# Swapping side chains on a minibinder against a LexA family regulator

The binder covers a mixed surface on a LexA family transcriptional regulator from Coriobacteriia, where strands and loops present aromatic, methionine and proline side chains among charged residues.

The target, possibly one domain of the protein: MAGSPFARNIRAIRENAELTQEQFADAIGVNRQAVYTWEAGRVQKPRQKSVVDGICSAFSVTEQDLFGYADGFYAKLHGLTDAPAGAIAAKPSSALVPLLGTTHMGEFEDEGECDRMVEVPASVAEAHPGGFCVRADGECMNNRYPSDSVLFVDPHMQPFDGCAVLAETQDFQSIVRKYSRGASALMLSPDSHGCEFEDIIVRADDAPIMLKGVVVWYQAEKDVR

The starting minibinder, 84 residues long: SNLLFRVSMAFFEADVKMEADDPEADEIFEEALEALEEALKELKKTEDVEDLRRLANRAIRKSSPYPDEDRYSQEKKVIDEVLG

Modelled complex:
């Protein structure tokens, strides 16, 4: 894939600061895989504006510096830092990850983009690159998490018997269920008390279900009071 | 109904693989765009265009764990070209 302005410019910023991809990722609160993906030229720009703003703030550059073709960019960059490697970054204790399936009516401009990101422990995000969050909806998994918990999903982990998976049905409804795989069928079961929920059994010739990943962490949405 | 859901599955796979820097991601994404176009042309024969537009936009929003308003520009272009 041909290099993009972003790929070239982000690499130049990182190398000028004398940071590894991991140190650069830590400085702006993203996982290391994201920085690798950017420098490989697979992404024209970060998907979240808060990440762009974080890069610009951390390294005193503009969006034009990140995405532009300016010939003088490297000369400008030489004036930005003489600091030793790691001097401009402290390892953050938390990371921002996407919150998939917010219930806003599709209007993002009224509240900005903070409703689409959530803070999680940095260790969780680092252990599960590409991880994202969803809200637990309803009581179907109340033996595992409180209703309205924020769940962290690893989309790369292979499901295993007994794990909780995020799935999406054909009517675009997101559900979280306990995963069990038999010889000829997949079962998605509730893990709940006090309520009756049905098992979902998926055979090879049934309508498809989208498995979006394994739930590996949860946290409260807000202060418990 | 099944056509747009399968397209959504393909976009989800592409986005997850793109985040992991998987070399297959670009090919899967391009195939998903073609499948979206073909699905919309077929569904347009029997479905109301405004309903189909709403369903297609929902499908592309639900397909990505990494939401961003600029992310869907290619998908939205296909929707607009087919549905008007």
């Amino acid at each position: 894939m041909a290099g993009s302005p972003f790929a070239r410019n982000i690499r130049a910023i990182r190398e000028n600061a004398e940071l590894t991809q991991e140190q650069f990722a830590d400085a702006i609160g993203v996982n290391r895989q994201a920085v690798y993906t950017w420098e490989a030229g697979r992404v024209q720009k970060p998907r979240q504006k808060s990440v762009v703003d974080g890069i610009c703030s951390a390294f005193s550059v503009t969006e034009q510096d990140l995405f532009g073709y300016a010939d003088g960019f490297y000369a400008k960059l030489h004036g930005l830092t003489d600091a030793p490697a790691g001097a401009i970054a402290a390892k953050p204790s938390s990371a921002l990850v996407p919150l998939l399936g917010t219930t806003h009516m599709g209007e993002f401009e009224d509240e900005g983009e903070c409703d689409r990101m959530v803070e999680v422990p940095a260790s969780v995000a680092e252990a599960h690159p590409g991880g994202f969050c969803v809200r637990a909806d309803g009581e179907c998994m109340n033996n595992r998490y409180p209703s309205d918990s924020v769940l962290f999903v690893d989309p790369h982990m292979q499901p295993f018997d007994g794990c909780a998976v995020l799935a999406e049905t054909q009517d675009f409804q997101s559900i979280v269920r306990k995963y069990s795989r038999g010889a000829s069928a997949l079962m998605l079961s509730p893990d709940s008390h006090g309520c009756e929920f049905e098992d979902i059994i998926v055979r090879a010739d049934d309508a498809p279900i989208m498995l979006k990943g394994v739930v590996v962490w949860y946290q409260a949405e807000k202060d418990v009071r | 109904s099944n056509l747009l859901f399968r397209v959504s599955m393909a976009f989800f796979e592409a986005d997850v693989k793109m985040e992991a820097d998987d070399p297959e991601a670009d090919e899967i994404f391009e195939e998903a765009l073609e499948a979206l176009e073909e699905a919309l042309k077929e569904l347009k024969k029997t479905e109301d265009v405004e309903d189909l537009r709403r369903l297609a936009n929902r499908a592309i929003r639900k397909s990505s764990p990494y939401p961003d308003e600029d992310r869907y520009s290619q998908e939205k272009k296909v929707i607009d070209e087919v549905l008007g």

On the binder's first helix, F5 lies against target E168, T169, Q170, F172, P208, I209 and M210, while F12 rests on target M210 and K212. The third helix also meets target F172, and the following loop reaches target G130 and F132. All structures and binding effects here are predictions, not experimental findings.

1. Swap A to F at position 20 and the binder ends up weaker in prediction. A20, on the first helix, only grazes target H156. A phenyl ring may be too bulky here, but the variant cannot be placed reliably, so that is a guess. The starting design remains the current lead.

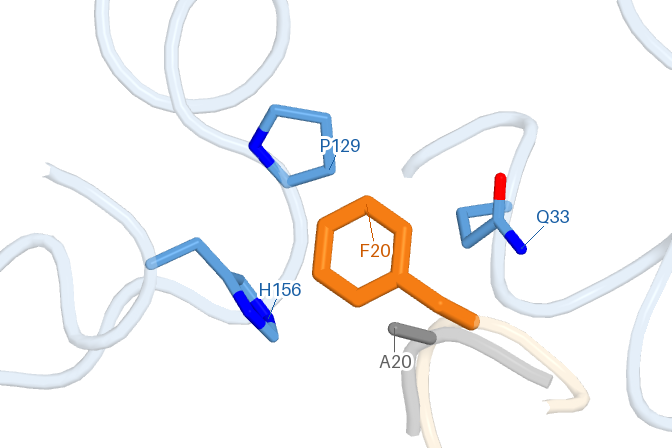
A to F at position 20 on the earlier pose, with the old side chain gray, the new one orange and target Q33, P129 and H156 blue. In every panel, a dashed line is a polar contact in that particular model; the text counts only contacts that most of the models share.

2. With P to E at position 67, the binder is predicted to perform about like the current lead. The loop proline brushes target P98, whereas the glutamate sits near the like charge of target D115. New backbone hydrogen bonds from binder M18 and E19 to target K45 may offset that repulsion. Proline stays.

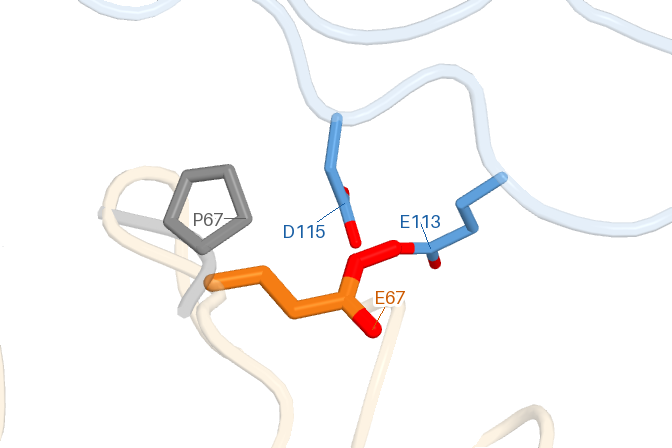
P to E at position 67, beside target E113 and D115.

3. Following S to K at position 8 and A to G at position 59, modelled binding is much weaker. Both original residues are small and lie by target F172, and the variant has no dependable pose. Lysine could crowd that ring, or glycine could loosen the third helix. Neither is kept.

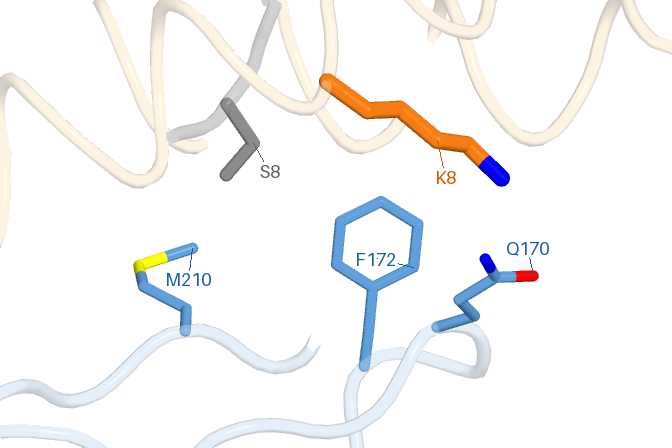
S to K at position 8 on the earlier pose, with target Q170, F172 and M210.

4. Once D to K at position 21 and P to K at position 23 are made, binding is expected to stay roughly level. Neither original loop residue holds a steady target contact. Binder K21 gains a salt bridge to target E63, but exposed ion pairs often yield little, and K23 stays free. The current lead stands.

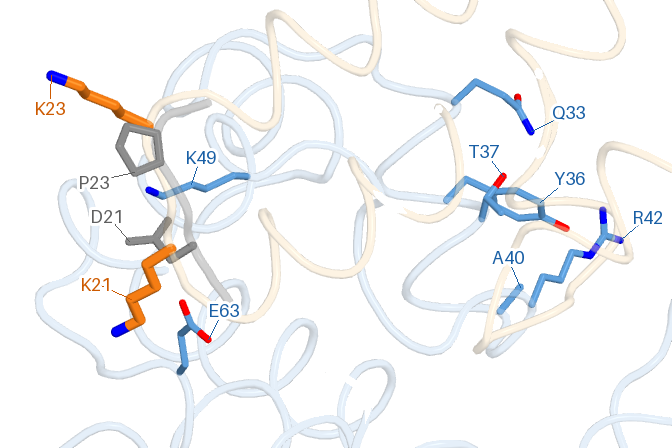
D to K at position 21 and P to K at position 23, with target R42, K49 and E63.

5. Swap D to Y at position 26 and R to Y at position 58, and the predicted binder ends up far weaker. Binder D26, on the second helix, has no regular partner, while R58, on the third, leans on target F172. Without a trustworthy pose, the contacts cannot say which tyrosine hurts. Both are dropped.

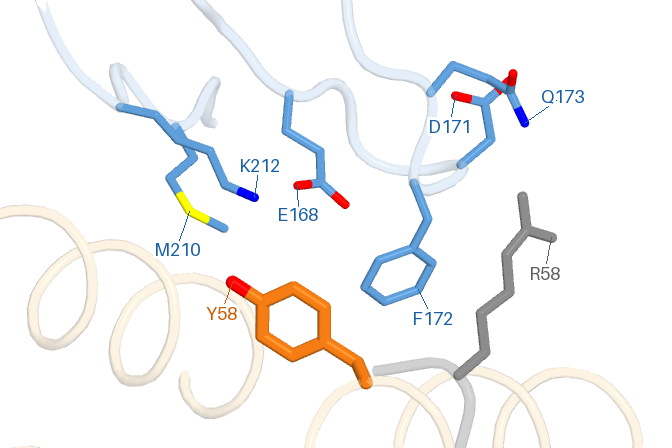
R to Y at position 58 on the earlier pose, with target D171, F172 and Q173.

6. With F to Y at position 12, the binder is predicted to outperform the current lead. The ring still rests on target M210 and K212, and now hydrogen-bonds to the K212 backbone. The gain plausibly comes from adding a polar contact without sacrificing packing. This becomes the current lead.

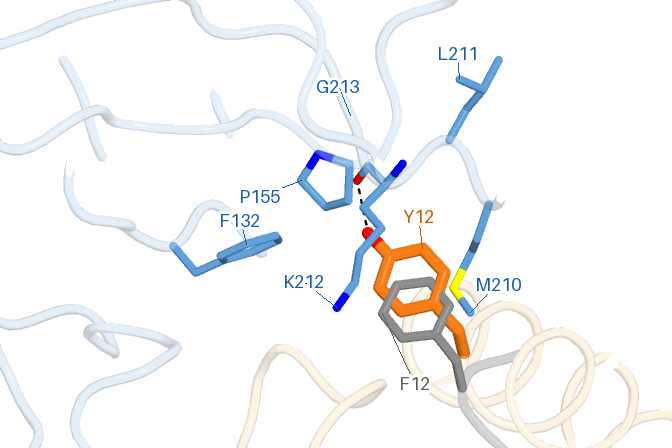
F to Y at position 12, with target F132, M210 and K212.

7. Following D to L at position 68 and E to R at position 69, computed binding is much weaker. These acidic loop residues only skim target V43 and E109, respectively. The swaps make the loop more positive, but the variant's placement is uncertain and the cause stays open. Both are discarded.

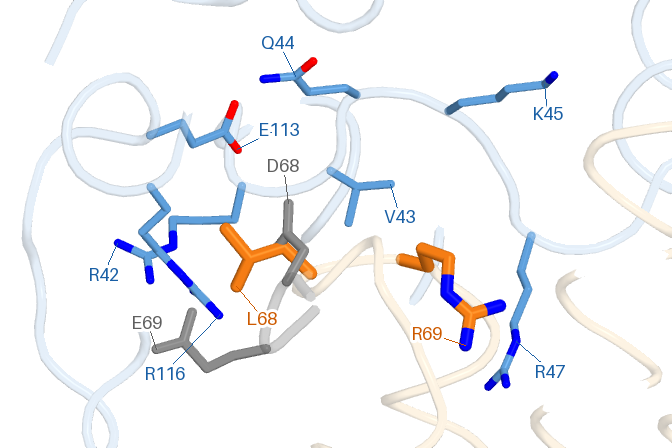
D to L at position 68 and E to R at position 69 on the earlier pose, with target V43, K45 and R47.

8. Once E to R at position 19 is in place, binding is expected to hold about steady. The glutamate, on the first helix, glances off target K45; the arginine lightly meets target E22, N31, R32 and H156. The binder shifts, bringing its Y66 onto target P98 but breaking the salt bridge from its D15 to target R47. These changes may cancel, and E19 stays.

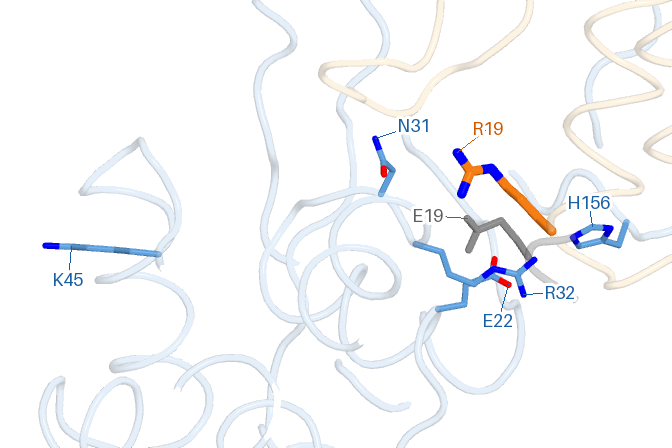
E to R at position 19, with target E22, N31, R32, K45 and H156.

9. Swap F to W at position 5 and the binder comes out weaker in the model. The indole hydrogen-bonds to the backbone of target T169 but gives up target E168, and binder R6 and R61 lose their packing on target P208 and F108. The larger ring seems to fit less well, so F5 is retained.

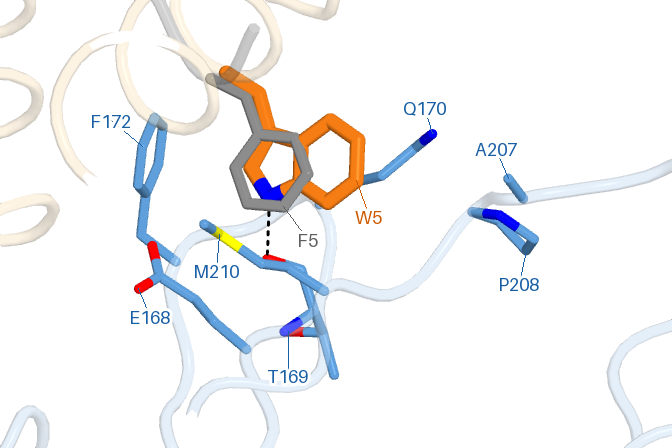
F to W at position 5, with target E168, T169, F172 and P208.

10. With S to N at position 8 and E to T at position 69, the binder is predicted to fall far short of the current lead. Binder S8 lightly touches target F172 and M210, as binder E69 does target E109, and no convincing pose emerges. Both positions figured in earlier losses, but never alone, so blame cannot be assigned. Neither swap survives.

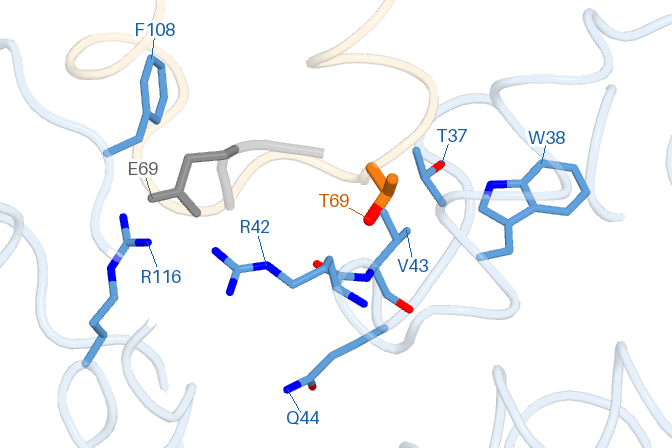
E to T at position 69 on the earlier pose, with target T37, W38 and V43.

11. Following Y to W at position 12, the binder is modelled to bind more strongly. The hydrogen bond goes, but the indole keeps target M210 and K212 and reaches target F132. The binder shifts, settling its S8 on target F172 and hydrogen-bonding its E19 to the backbone of target G130. Broader aromatic packing apparently outweighs the lost bond, and W12 is carried forward.

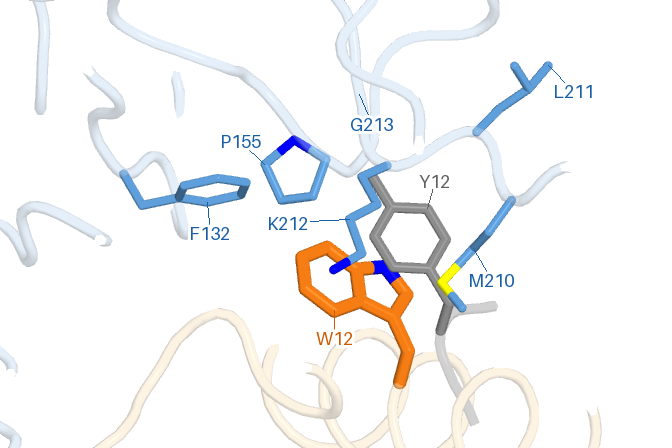
Y to W at position 12, with target F132, M210 and K212.

12. Once E to D at position 75 is made, binding is expected to drop sharply. E75, on the binder's fourth helix, has no persistent target contact at this step, and the variant cannot be positioned with confidence, so contacts do not explain the loss. Aspartate's shorter reach or poorer helix propensity might. Glutamate stays.

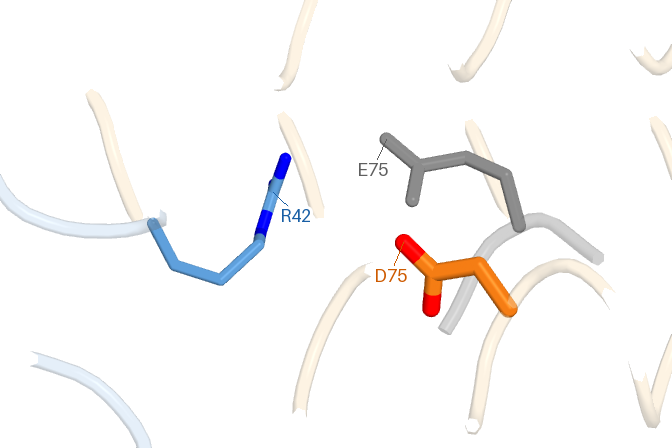
E to D at position 75 on the earlier pose, with target R42.

13. Swap R to K at position 58 and D to V at position 68, and the binder ends up stronger in prediction. Lysine keeps arginine's packing on target F172 but not its hydrogen bond to that backbone. Valine trades a faint contact with acidic target D115 for packing against target R47. As the pose shifts, binder W12, P67 and E69 gain target L100, P98 and A34, respectively. The credit cannot be divided, and both swaps join the current lead.

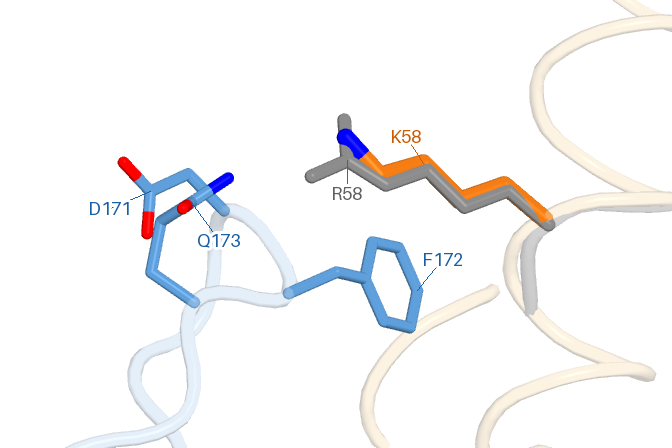
R to K at position 58, with target D171, F172 and Q173.

14. With W to Q at position 12 and E to L at position 19, the binder is predicted to underperform the current lead badly. Glutamine keeps target M210 and bonds to the backbone of target L211, but loses target L100, F132 and K212. In the shifted pose, leucine lies against target T37, R42 and H156, without glutamate's hydrogen bonds. Either loss could matter, and both swaps are dropped.

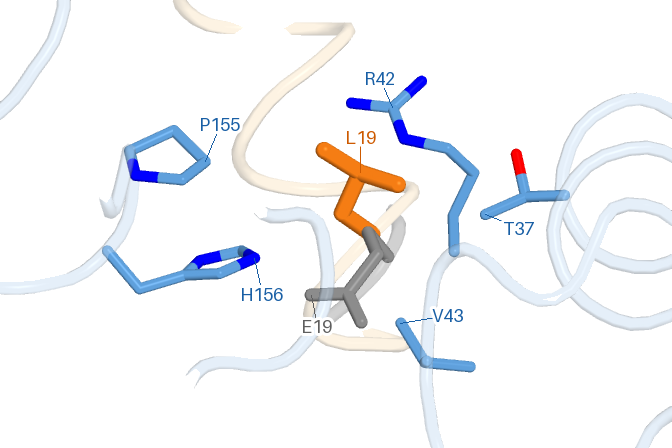
E to L at position 19, with target T37, R42 and H156.

15. Following L to I at position 4 and R to N at position 71, computed binding is stronger. Isoleucine, like leucine, just grazes target F172 from the first helix, while the loop asparagine loses arginine's light touch on target G112. The benefit may be indirect: binder S8 packs against target F172, and binder E69 gains target P46 and a backbone hydrogen bond to target T37. Both swaps are kept.

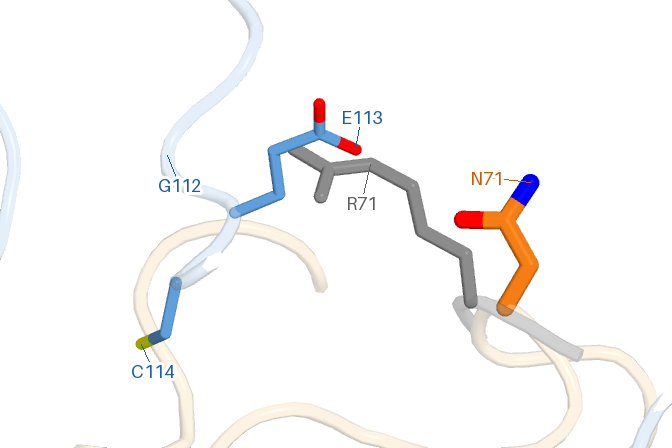
R to N at position 71, with target G112, E113 and C114.

16. Once E to F at position 19 is introduced, binding is expected to fall steeply. The glutamate hydrogen-bonds with target K45, G130 and H156, whereas the ring merely rests on target P129 and G130. The binder shifts, and its D26 lets go of target Q48 and S50. Lost polar contacts are a likely cause, and E19 remains.

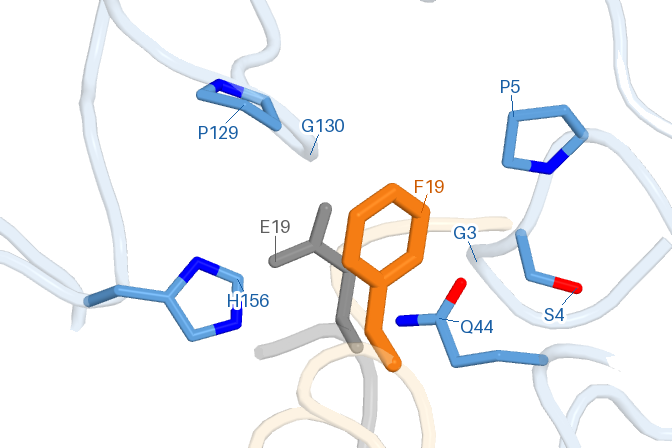
E to F at position 19, with target P129, G130 and H156.

17. Swap F to V at position 5 and the modelled binder ends up far weaker. The phenyl ring spans the target patch between E168, F172 and M210. Valine is probably too short to fill it, though there is no reliable pose to check. The current lead is unchanged.

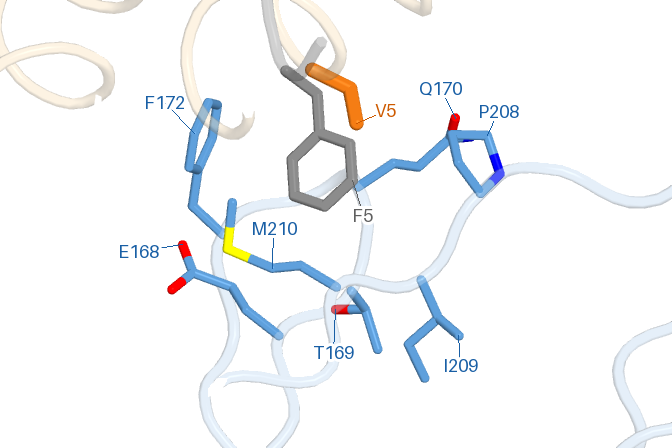
F to V at position 5 on the earlier pose, with target E168, F172, P208 and M210.

The best design comes from step 15 and is predicted to bind far better than the start, with a confidently modelled interface. It carries I4, W12, K58, V68 and N71.

Its sequence: SNLIFRVSMAFWEADVKMEADDPEADEIFEEALEALEEALKELKKTEDVEDLRRLANKAIRKSSPYPVEDNYSQEKKVIDEVLG

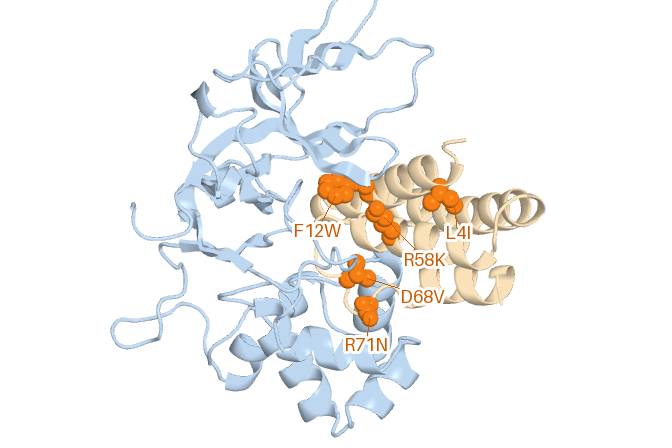
The final complex, with the target pale blue, the binder pale orange and side chains that differ from the start as orange spheres.

The predictions favor two aromatic anchors on the binder's first helix: phenylalanine at position 5, rather than tryptophan or valine, and tryptophan at position 12, against target L100, F132, M210 and K212. Around target F172, the best design keeps small residues at positions 8 and 59. Its lysine at 58 and valine at 68 are supported only as a pair, as are I4 and N71.

Polar contacts complete the modelled interface. Binder D15 and E75 form salt bridges with target R47, and binder D26 hydrogen-bonds to target K49 and S50. Position 19 appears to suit a long polar side chain, since arginine roughly matches glutamate in an earlier lead and phenylalanine fares badly. The predictions also argue against phenylalanine at 20, shortening E75 and, on paired evidence only, enlarging S8 or replacing E69.